# Reshaping a minibinder against flagellar FliJ

The target is the flagellar protein FliJ from Bacillaceae.

Target sequence: MVEVIGLTRIREIRENEKKVAQSSYNQSKETFEKIATELYNLLKTKENAEASFESYIQNTTSIEKIKEQSSYIEKLNQRIQSVQLLVQRARNDMEIKQEKLSNAYVEVKKFDKIIEFKQKNEIEEAKRKEANWMDEMSMQQYLGHKTR

Starting minibinder: SKSVLKKIAALMKQLKSPSEAEQVLIDIFAPYLDSLAIEDEDDDDDDDAEKKRKKNLEKAAAILARIAKANKEGKPSKELWEELFDVFKEIKS

Predicted starting complex, target first:
């Protein structure tokens, strides 16, 4: 009883640590999703710009418009490269936070199992004590009857 | 729910040679799916918002299945990927 109470308090501490790790992971995941969504939009913008460039070449579009489109695509490429680095950094951070959360989850489960084992042992010990007490009560009744 | 998440993970592994944009979209969905798997939770008040996200997750699974089929058949899938991104935007709103 007292031992299980102490283990339960330790489990509460591990549960709080898991909640902190969960919040940290959720925040890193949100950051990754935001930056990765920007990269996705830039890549789609580049695809559209490349399609327009192809159309300009196939049609008799002015050379100045073709040069402007080429310059625009180069600027998109530069921005894409910058955002790709940010995505990789955010992915790495999210993976670190995920590992910490996984470890915290394992710690909570470890104490769940220890507490469950202790509770089962306490139930089994109570059953043995009850059986022994009943046997002792039966023996005392028998011995009291026989000595009379 | 558990079955749907396993189906999505299997479908994402079946995708071959995705474009860079397609790969970024896959990478956006993966952590989201992980968070849904973890929310098996001791709490039941994650209710209307969670049900809506689960419905959108099933939409995403159906679209991914169609993408995987198109990939196996060598058919174009660009519009399906755009639909998947629209589902992602709905989930985040």
């Amino acid at each position: 009883m007292v031992e299980v109470i102490g283990l339960t308090r330790i489990r509460e501490i591990r549960e709080n640590e898991k909640k902190v790790a969960q919040s940290s992971y959720n925040q890193s995941k949100e950051t990754f999703e935001k930056i990765a969504t920007e990269l996705y939009n830039l890549l789609k913008t580049k695809e559209n710009a490349e399609a327009s460039f192809e159309s300009y070449i196939q049609n008799t579009t002015s050379i100045e418009k073709i040069k402007e489109q080429s310059s625009y695509i180069e600027k998109l490429n530069q921005r894409i490269q910058s955002v790709q680095l940010l995505v990789q950094r955010a992915r790495n951070d999210m993976e670190i936070k995920q590992e910490k959360l996984s470890n915290a989850y394992v710690e909570v489960k470890k104490f769940d199992k220890i507490i469950e084992f202790k509770q089962k042992n306490e139930i089994e010990e109570a059953k043995r004590k009850e059986a022994n007490w009943m046997d002792e009560m039966s023996m005392q009744q028998y011995l009291g009857h026989k000595t009379r | 729910s558990k079955s749907v998440l396993k189906k999505i993970a299997a479908l994402m592994k079946q995708l071959k040679s995705p474009s860079e944009a397609e790969q970024v979209l896959i990478d956006i969905f993966a952590p989201y799916l992980d968070s849904l798997a973890i929310e098996d939770e001791d709490d039941d008040d994650d209710d209307d918002a969670e049900k809506k996200r689960k419905k959108n997750l099933e939409k995403a699974a159906a679209i991914l299945a169609r993408i995987a089929k198109a990939n196996k058949e060598g058919k174009p899938s660009k519009e399906l990927w755009e639909e998947l991104f629209d589902v992602f935007k709905e989930i985040k709103s």

All structures here are computer models, and each effect on binding is a prediction from the modelled interface, not a measurement.

## The face of binder helix 2

The first variant combined V24->Y and Y32->K in the binder, with the starting design as its parent. V24 had nestled against target A36, L39 and Y40, while Y32 only grazed target K29 and E33.

Computed binding went down sharply. The tyrosine touched target L39 and L43 but no longer A36 or Y40, and the lysine found no lasting partner. Binder K78 gained a hydrogen bond to target N48, while binder S35 lost one to target K29. The ring may have been too big for valine's niche, though either swap could have contributed.

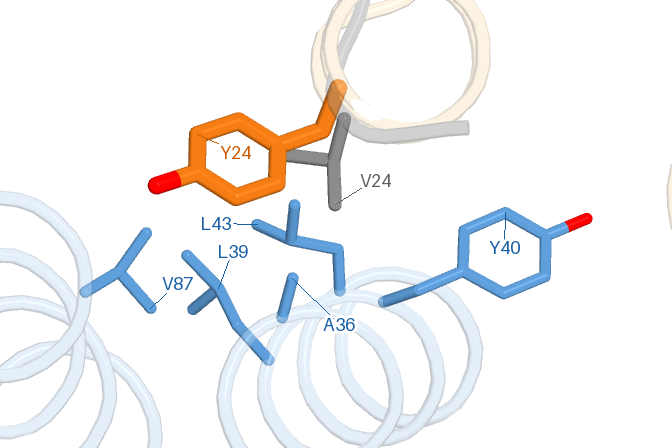
V24->Y beside target A36, L39, Y40 and L43, with the old side chain in gray, the new one in orange and target residues in blue. These views use one predicted model apiece and draw its polar contacts as dashes; the text counts only contacts that most of the models share.

Next came E20->P. The binder's glutamate had rested against target L43 and formed a hydrogen bond with target Q84.

Computed binding hardly moved, so the parent was kept. Proline held the L43 contact without the hydrogen bond, and binder A21 picked up a contact with target K44. The bond to Q84 was apparently worth little.

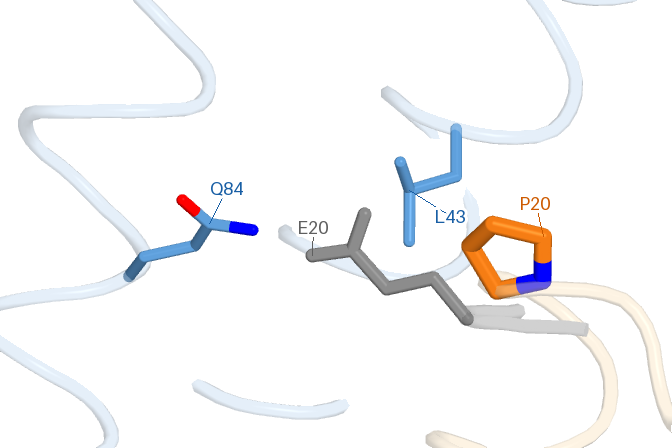
E20->P with target L43 and Q84.

D27->Y replaced a binder aspartate that lay against target R91 and formed a salt bridge with it.

This swap lowered computed binding. Tyrosine still leaned on R91, but a neutral ring cannot pair with its charge. Binder A21 gained contact with target K44, and binder Y32 with target E33. However, the hydrogen bond from binder S35 to target K29 disappeared, as did the salt bridge from binder K92 to E33. The added contacts probably could not repay the lost charge pairs.

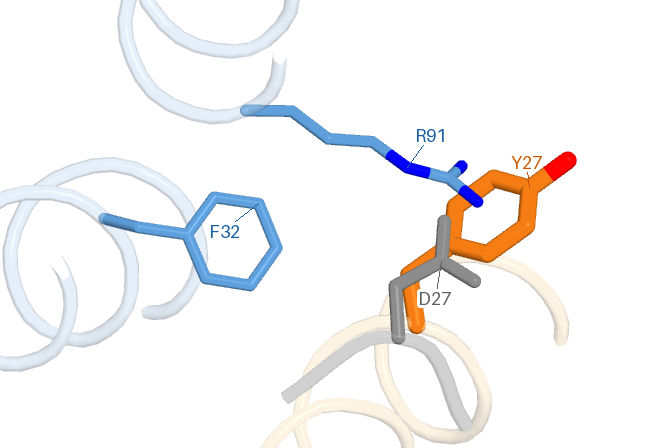
D27->Y with target F32 and R91.

The following variant carried P31->Y together with K78->Y. Binder P31 had sat among target K29, F32 and M94, whereas K78, on binder helix 4, merely brushed target K44.

Computed binding fell steeply, and the binder could no longer be placed reliably on the target. Crowding where the compact proline had fitted is a plausible cause, but the two swaps were not tested separately.

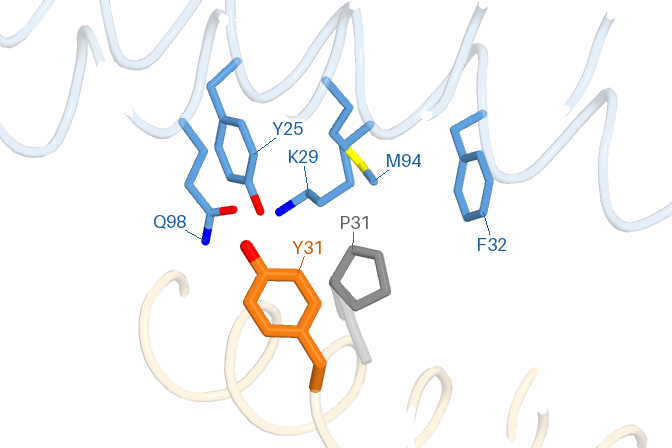
P31->Y laid onto the parent's pose, with target Y25, K29, F32, M94 and Q98.

A21->D put an acid in place of a binder alanine whose methyl group touched target Y40 and L43.

The result was a large drop in computed binding, with no trustworthy bound arrangement to inspect. Aspartate holds its charge close to the backbone, so it would probably have had to shed water against these largely nonpolar neighbors. The nearby target E47 may also have repelled it.

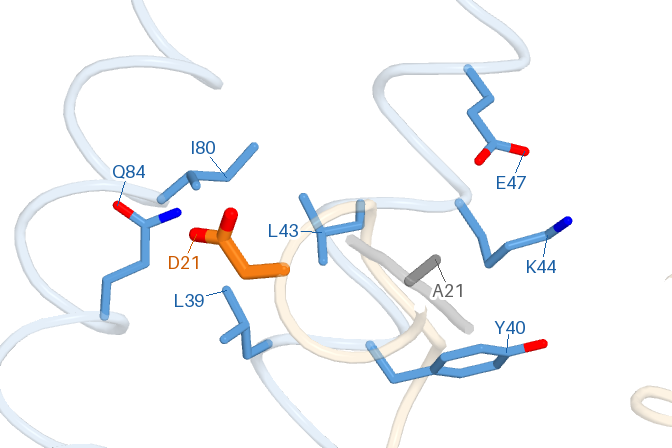
A21->D laid onto the parent's pose, near target Y40, L43, K44 and E47.

With E20->L, the binder glutamate that touched target L43 and Q84 gave way to a hydrophobic side chain.

Computed binding stayed about level, and the starting design remained the parent. Like proline, leucine kept the L43 contact and gave up the hydrogen bond. This position seemed to care little about polarity.

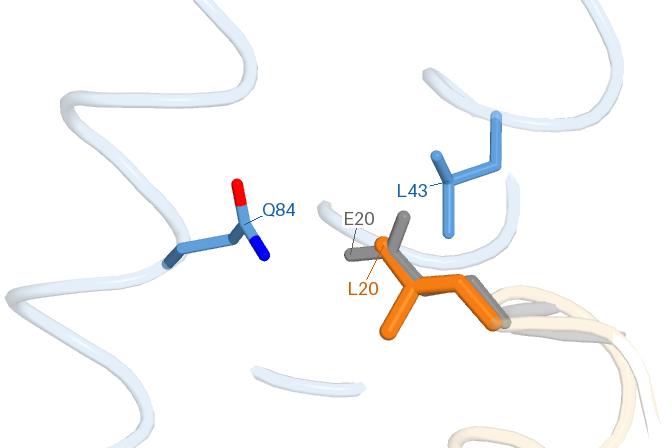
E20->L with target L43 and Q84.

## The loop, helix 4 and position 24

Another variant paired D40->H with E82->D. Binder D40 lay in a loop and had no persistent contact with the target, while E82, on helix 4, formed a salt bridge with target K44.

There was no appreciable change in computed binding, and neither swap was kept. The histidine also stayed clear of the target, and the shorter acid still reached K44. Lysine's flexibility probably let the bridge form with either length of partner.

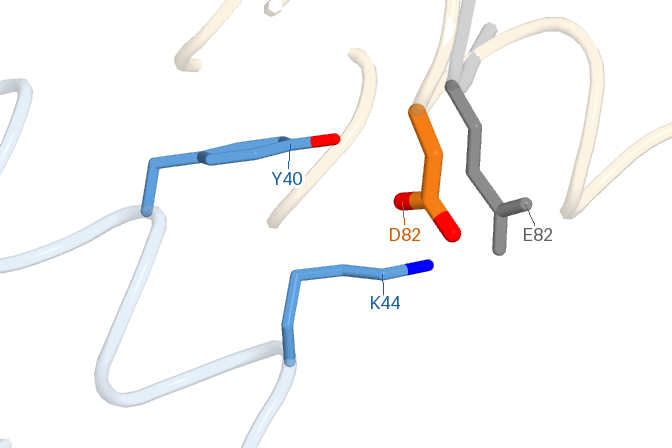
E82->D with target Y40 and K44.

V24->T and F88->L were then made together. Binder V24 had filled the space by target A36, L39 and Y40, and F88, on helix 4, had no regular target partner in this parent.

Computed binding went down by a wide margin. The binder shifted, leaving the threonine touching only target L43 and the leucine still without a partner. Binder E20 and A21 gained hydrogen bonds to target E47 involving the backbone, but the links to target Q84 and R91 broke, and binder I28 moved from target A36 to F32. Threonine is about the size of valine, so its hydroxyl may have been unwelcome in a nonpolar niche, although the effect cannot be separated from that of F88->L.

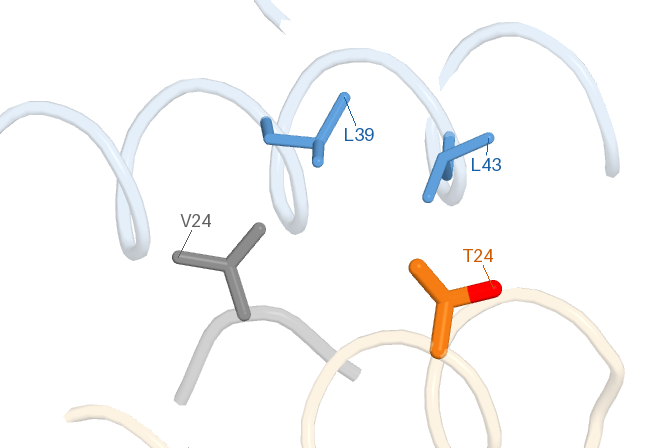
V24->T with target L39 and L43, the parent binder laid onto the variant's pose.

V24->W, made alone, set a tryptophan where the binder's valine had met target A36, L39 and Y40.

Computed binding plunged, and the modelling settled on no dependable complex. The large indole ring most likely could not fit between the helices. Taken with the tyrosine and threonine variants, this suggested a site suited to a small, nonpolar side chain.

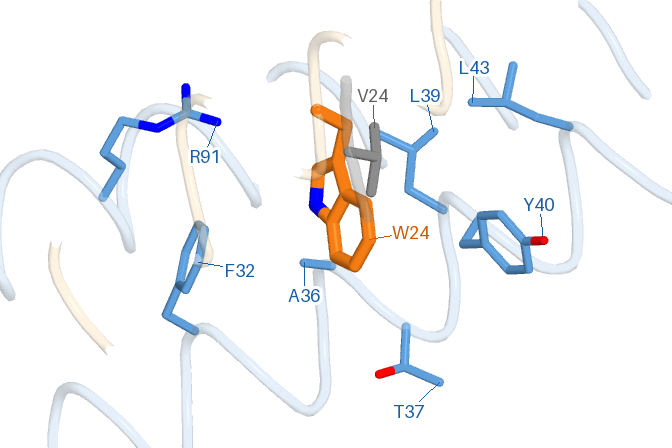
V24->W laid onto the parent's pose, among target F32, A36, L39, Y40 and L43.

## From the middle to the end of helix 2

The next variant joined I28->L with S35->D. Binder I28 had touched target A36, and S35 had formed a hydrogen bond with target K29.

Computed binding went up, and this variant became the parent. Leucine kept the A36 contact and also reached target E33, while the aspartate made no consistent contact in this model. Leucine branches farther from the backbone than isoleucine and may have fitted the surface better, and an acid may have suited the neighborhood of the positive K29. Neither swap was tried alone, so the gain belongs to the pair.

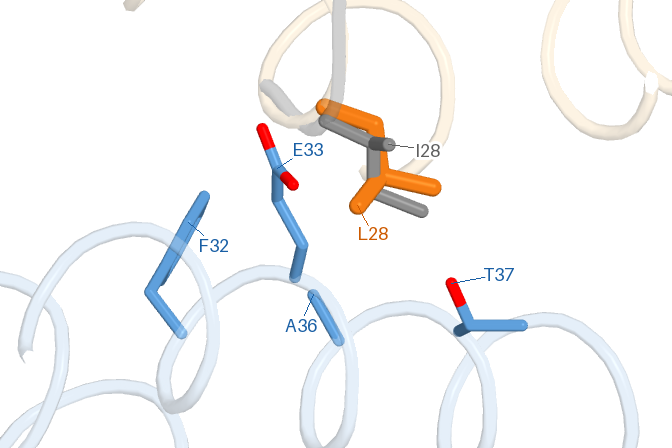
I28->L with target F32, E33, A36 and T37.

On this new parent, D27->E lengthened the binder acid that formed a salt bridge with target R91.

Although the charge was preserved, computed binding dropped heavily. The binder moved, and the glutamate only skimmed R91. Binder A21 gained contact with target K44, but binder E20, F85 and F88 lost their respective contacts with target Q84, T37 and E33. With tyrosine also unfavorable here, the site appeared to need both aspartate's charge and its short reach.

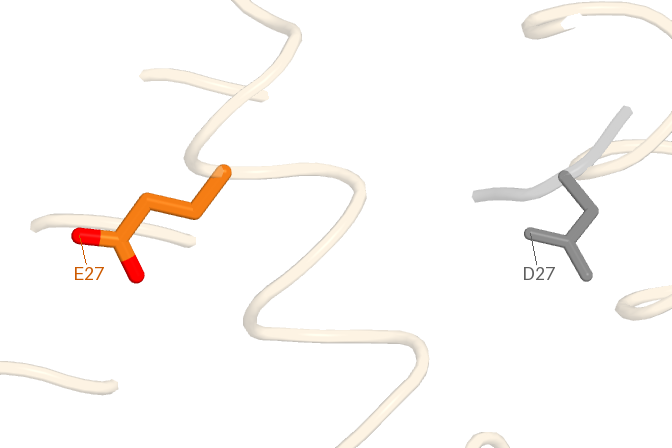
D27->E, with the parent binder laid onto the variant's pose and no target residue near enough to draw.

## The rings of helix 4 and the loop

F85->L and F88->L replaced two aromatic rings on binder helix 4. F85 had lain against target T37 and Y40, and in the current parent F88 touched target E33.

Computed binding declined. Binder L85 retained only Y40, L88 did not hold on to the target, and the salt bridge between binder K92 and target E33 was lost. Binder A21 gained contact with target K44. The smaller leucines probably covered the target helix less well than the rings had.

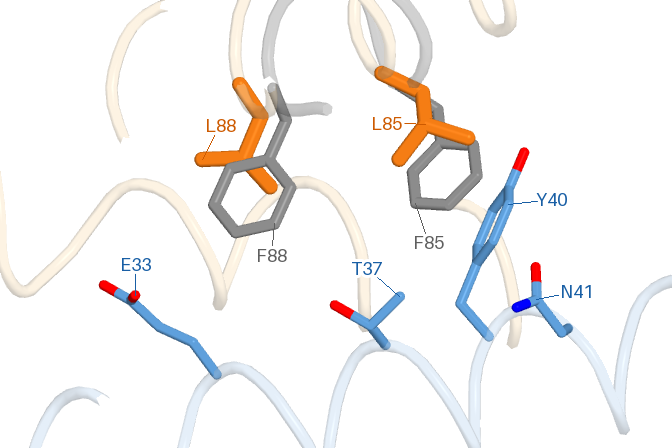
F85->L and F88->L with target E33, T37, Y40 and N41.

D44->E altered a residue in the binder's acidic loop that had no sustained contact with the target.

This left computed binding essentially unchanged, and the parent stayed in place. The glutamate found no partner either, as might be expected of a conservative swap away from the interface.

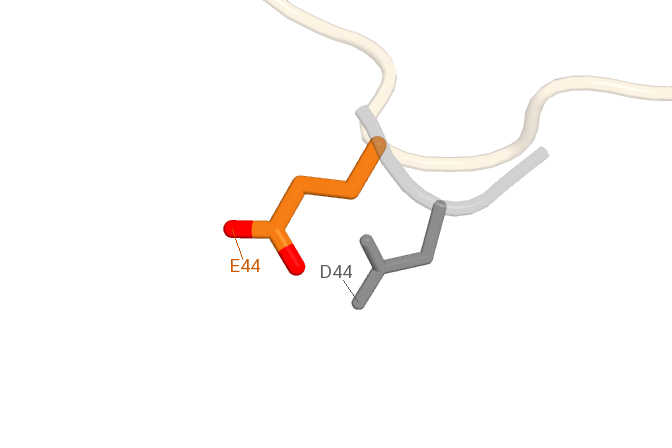
D44->E, with the parent binder laid onto the variant's pose and no target residue within drawing range.

F88->L was then tested by itself, removing the binder ring that touched target E33.

Down went computed binding. The leucine made no lasting contact, and the bridge from binder K92 to E33 again disappeared. The ring may have helped to position this part of helix 4. Since this swap was enough to cause a drop, the earlier double variant could not establish a separate cost for F85->L.

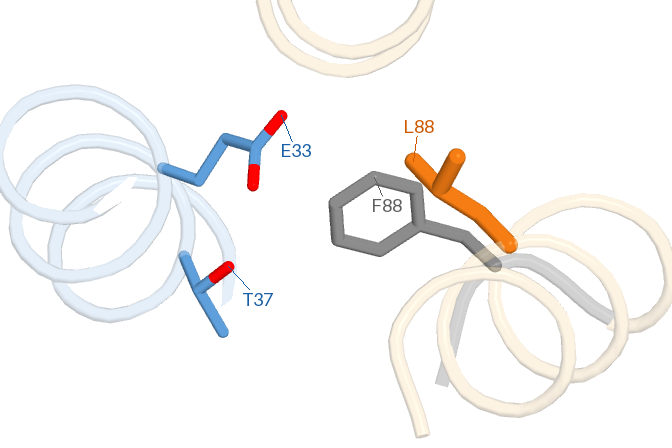
F88->L with target E33 and T37.

## The beginning of helix 2

A21->R introduced a long, basic side chain where the binder's alanine had touched target Y40 and L43.

Computed binding rose, and the swap was carried forward. Arginine kept both contacts, extended along target K44 and E47, and formed a hydrogen bond with Y40 and a salt bridge with E47. Binder E82 added a hydrogen bond to Y40 and closer contact with K44, while binder F88 lost touch with target E33. Arginine's hydrocarbon stem could presumably lie on the nonpolar surface while delivering a positive charge to E47. Aspartate had offered neither the reach nor the matching charge.

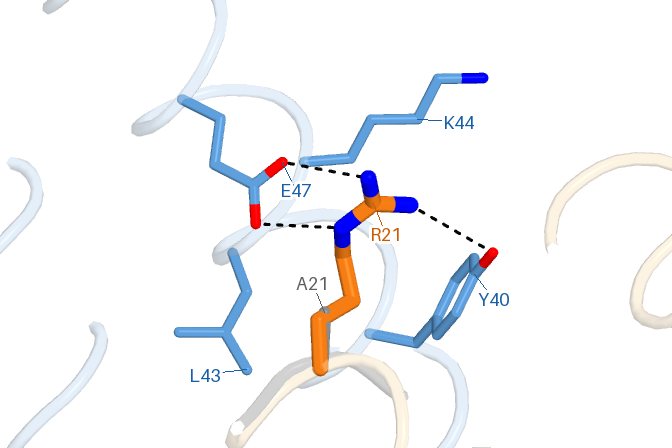
A21->R with target Y40, L43, K44 and E47.

E20->D shortened the neighboring binder glutamate, which still touched target L43 and formed its hydrogen bond with target Q84.

Computed binding held roughly steady, and the swap was not retained. Aspartate kept L43 but lost the bond to Q84, just as proline and leucine had, again suggesting that this bond was dispensable.

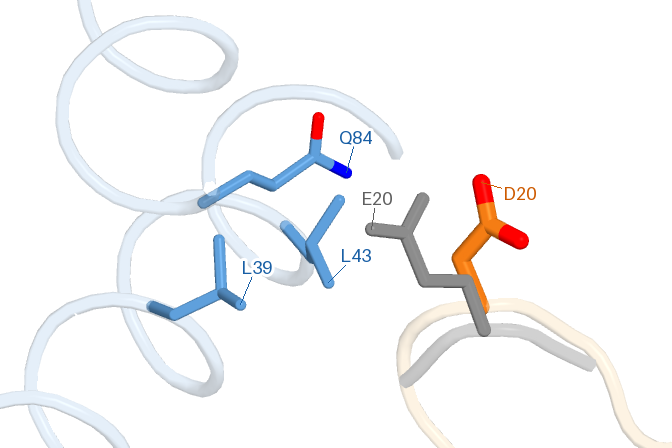
E20->D with target L39, L43 and Q84.

## The interface as a whole

The best design carried A21->R, I28->L and S35->D. Its computed binding was far above that of the starting design, and its interface was modelled with confidence. In this model binder D35 did engage the target, through a hydrogen bond with Y25 and a salt bridge with K29.

Final minibinder: SKSVLKKIAALMKQLKSPSEREQVLIDLFAPYLDDLAIEDEDDDDDDDAEKKRKKNLEKAAAILARIAKANKEGKPSKELWEELFDVFKEIKS

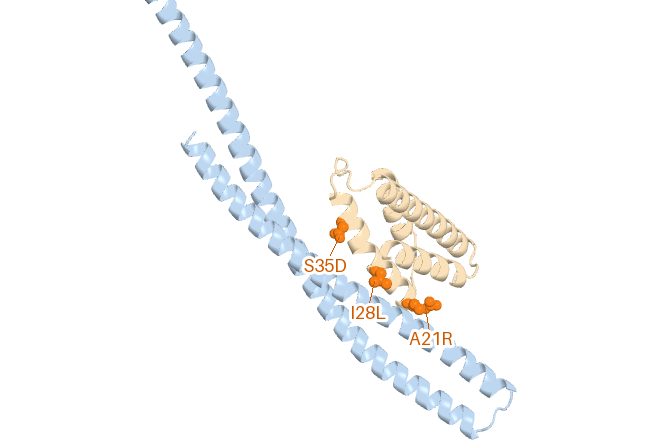
The final complex, with the target in pale blue, the binder in pale orange and side chains that differ from the start as orange spheres.

The predictions favored a binder that covers the target's helical surface around A36, L39, Y40 and L43 with closely fitting nonpolar groups and pairs up the surrounding charges. On binder helix 2, that meant a small hydrophobic valine at 24, a long, positive arginine at 21 reaching target E47, and a short, negative aspartate at 27 facing target R91. Leucine at 28 and aspartate at 35 were favored as a pair, and the compact P31 remained against target K29, F32 and M94.

On binder helix 4, the predictions favored keeping phenylalanine at 88, even though its direct contact came and went. F85 covered target T37 and Y40, an acid at 82 paired with target K44, and K92 formed a bridge with target E33 that was missing from several variants with lower computed binding. Binder position 20 and loop positions 40 and 44 tolerated the swaps tried.

The models argued against a bulky ring at binder position 24, aspartate at 21, a longer acid or an aromatic at 27, and leucine at 88. Threonine at 24 and tyrosine at 31 were also suspect, though each was seen only alongside another swap.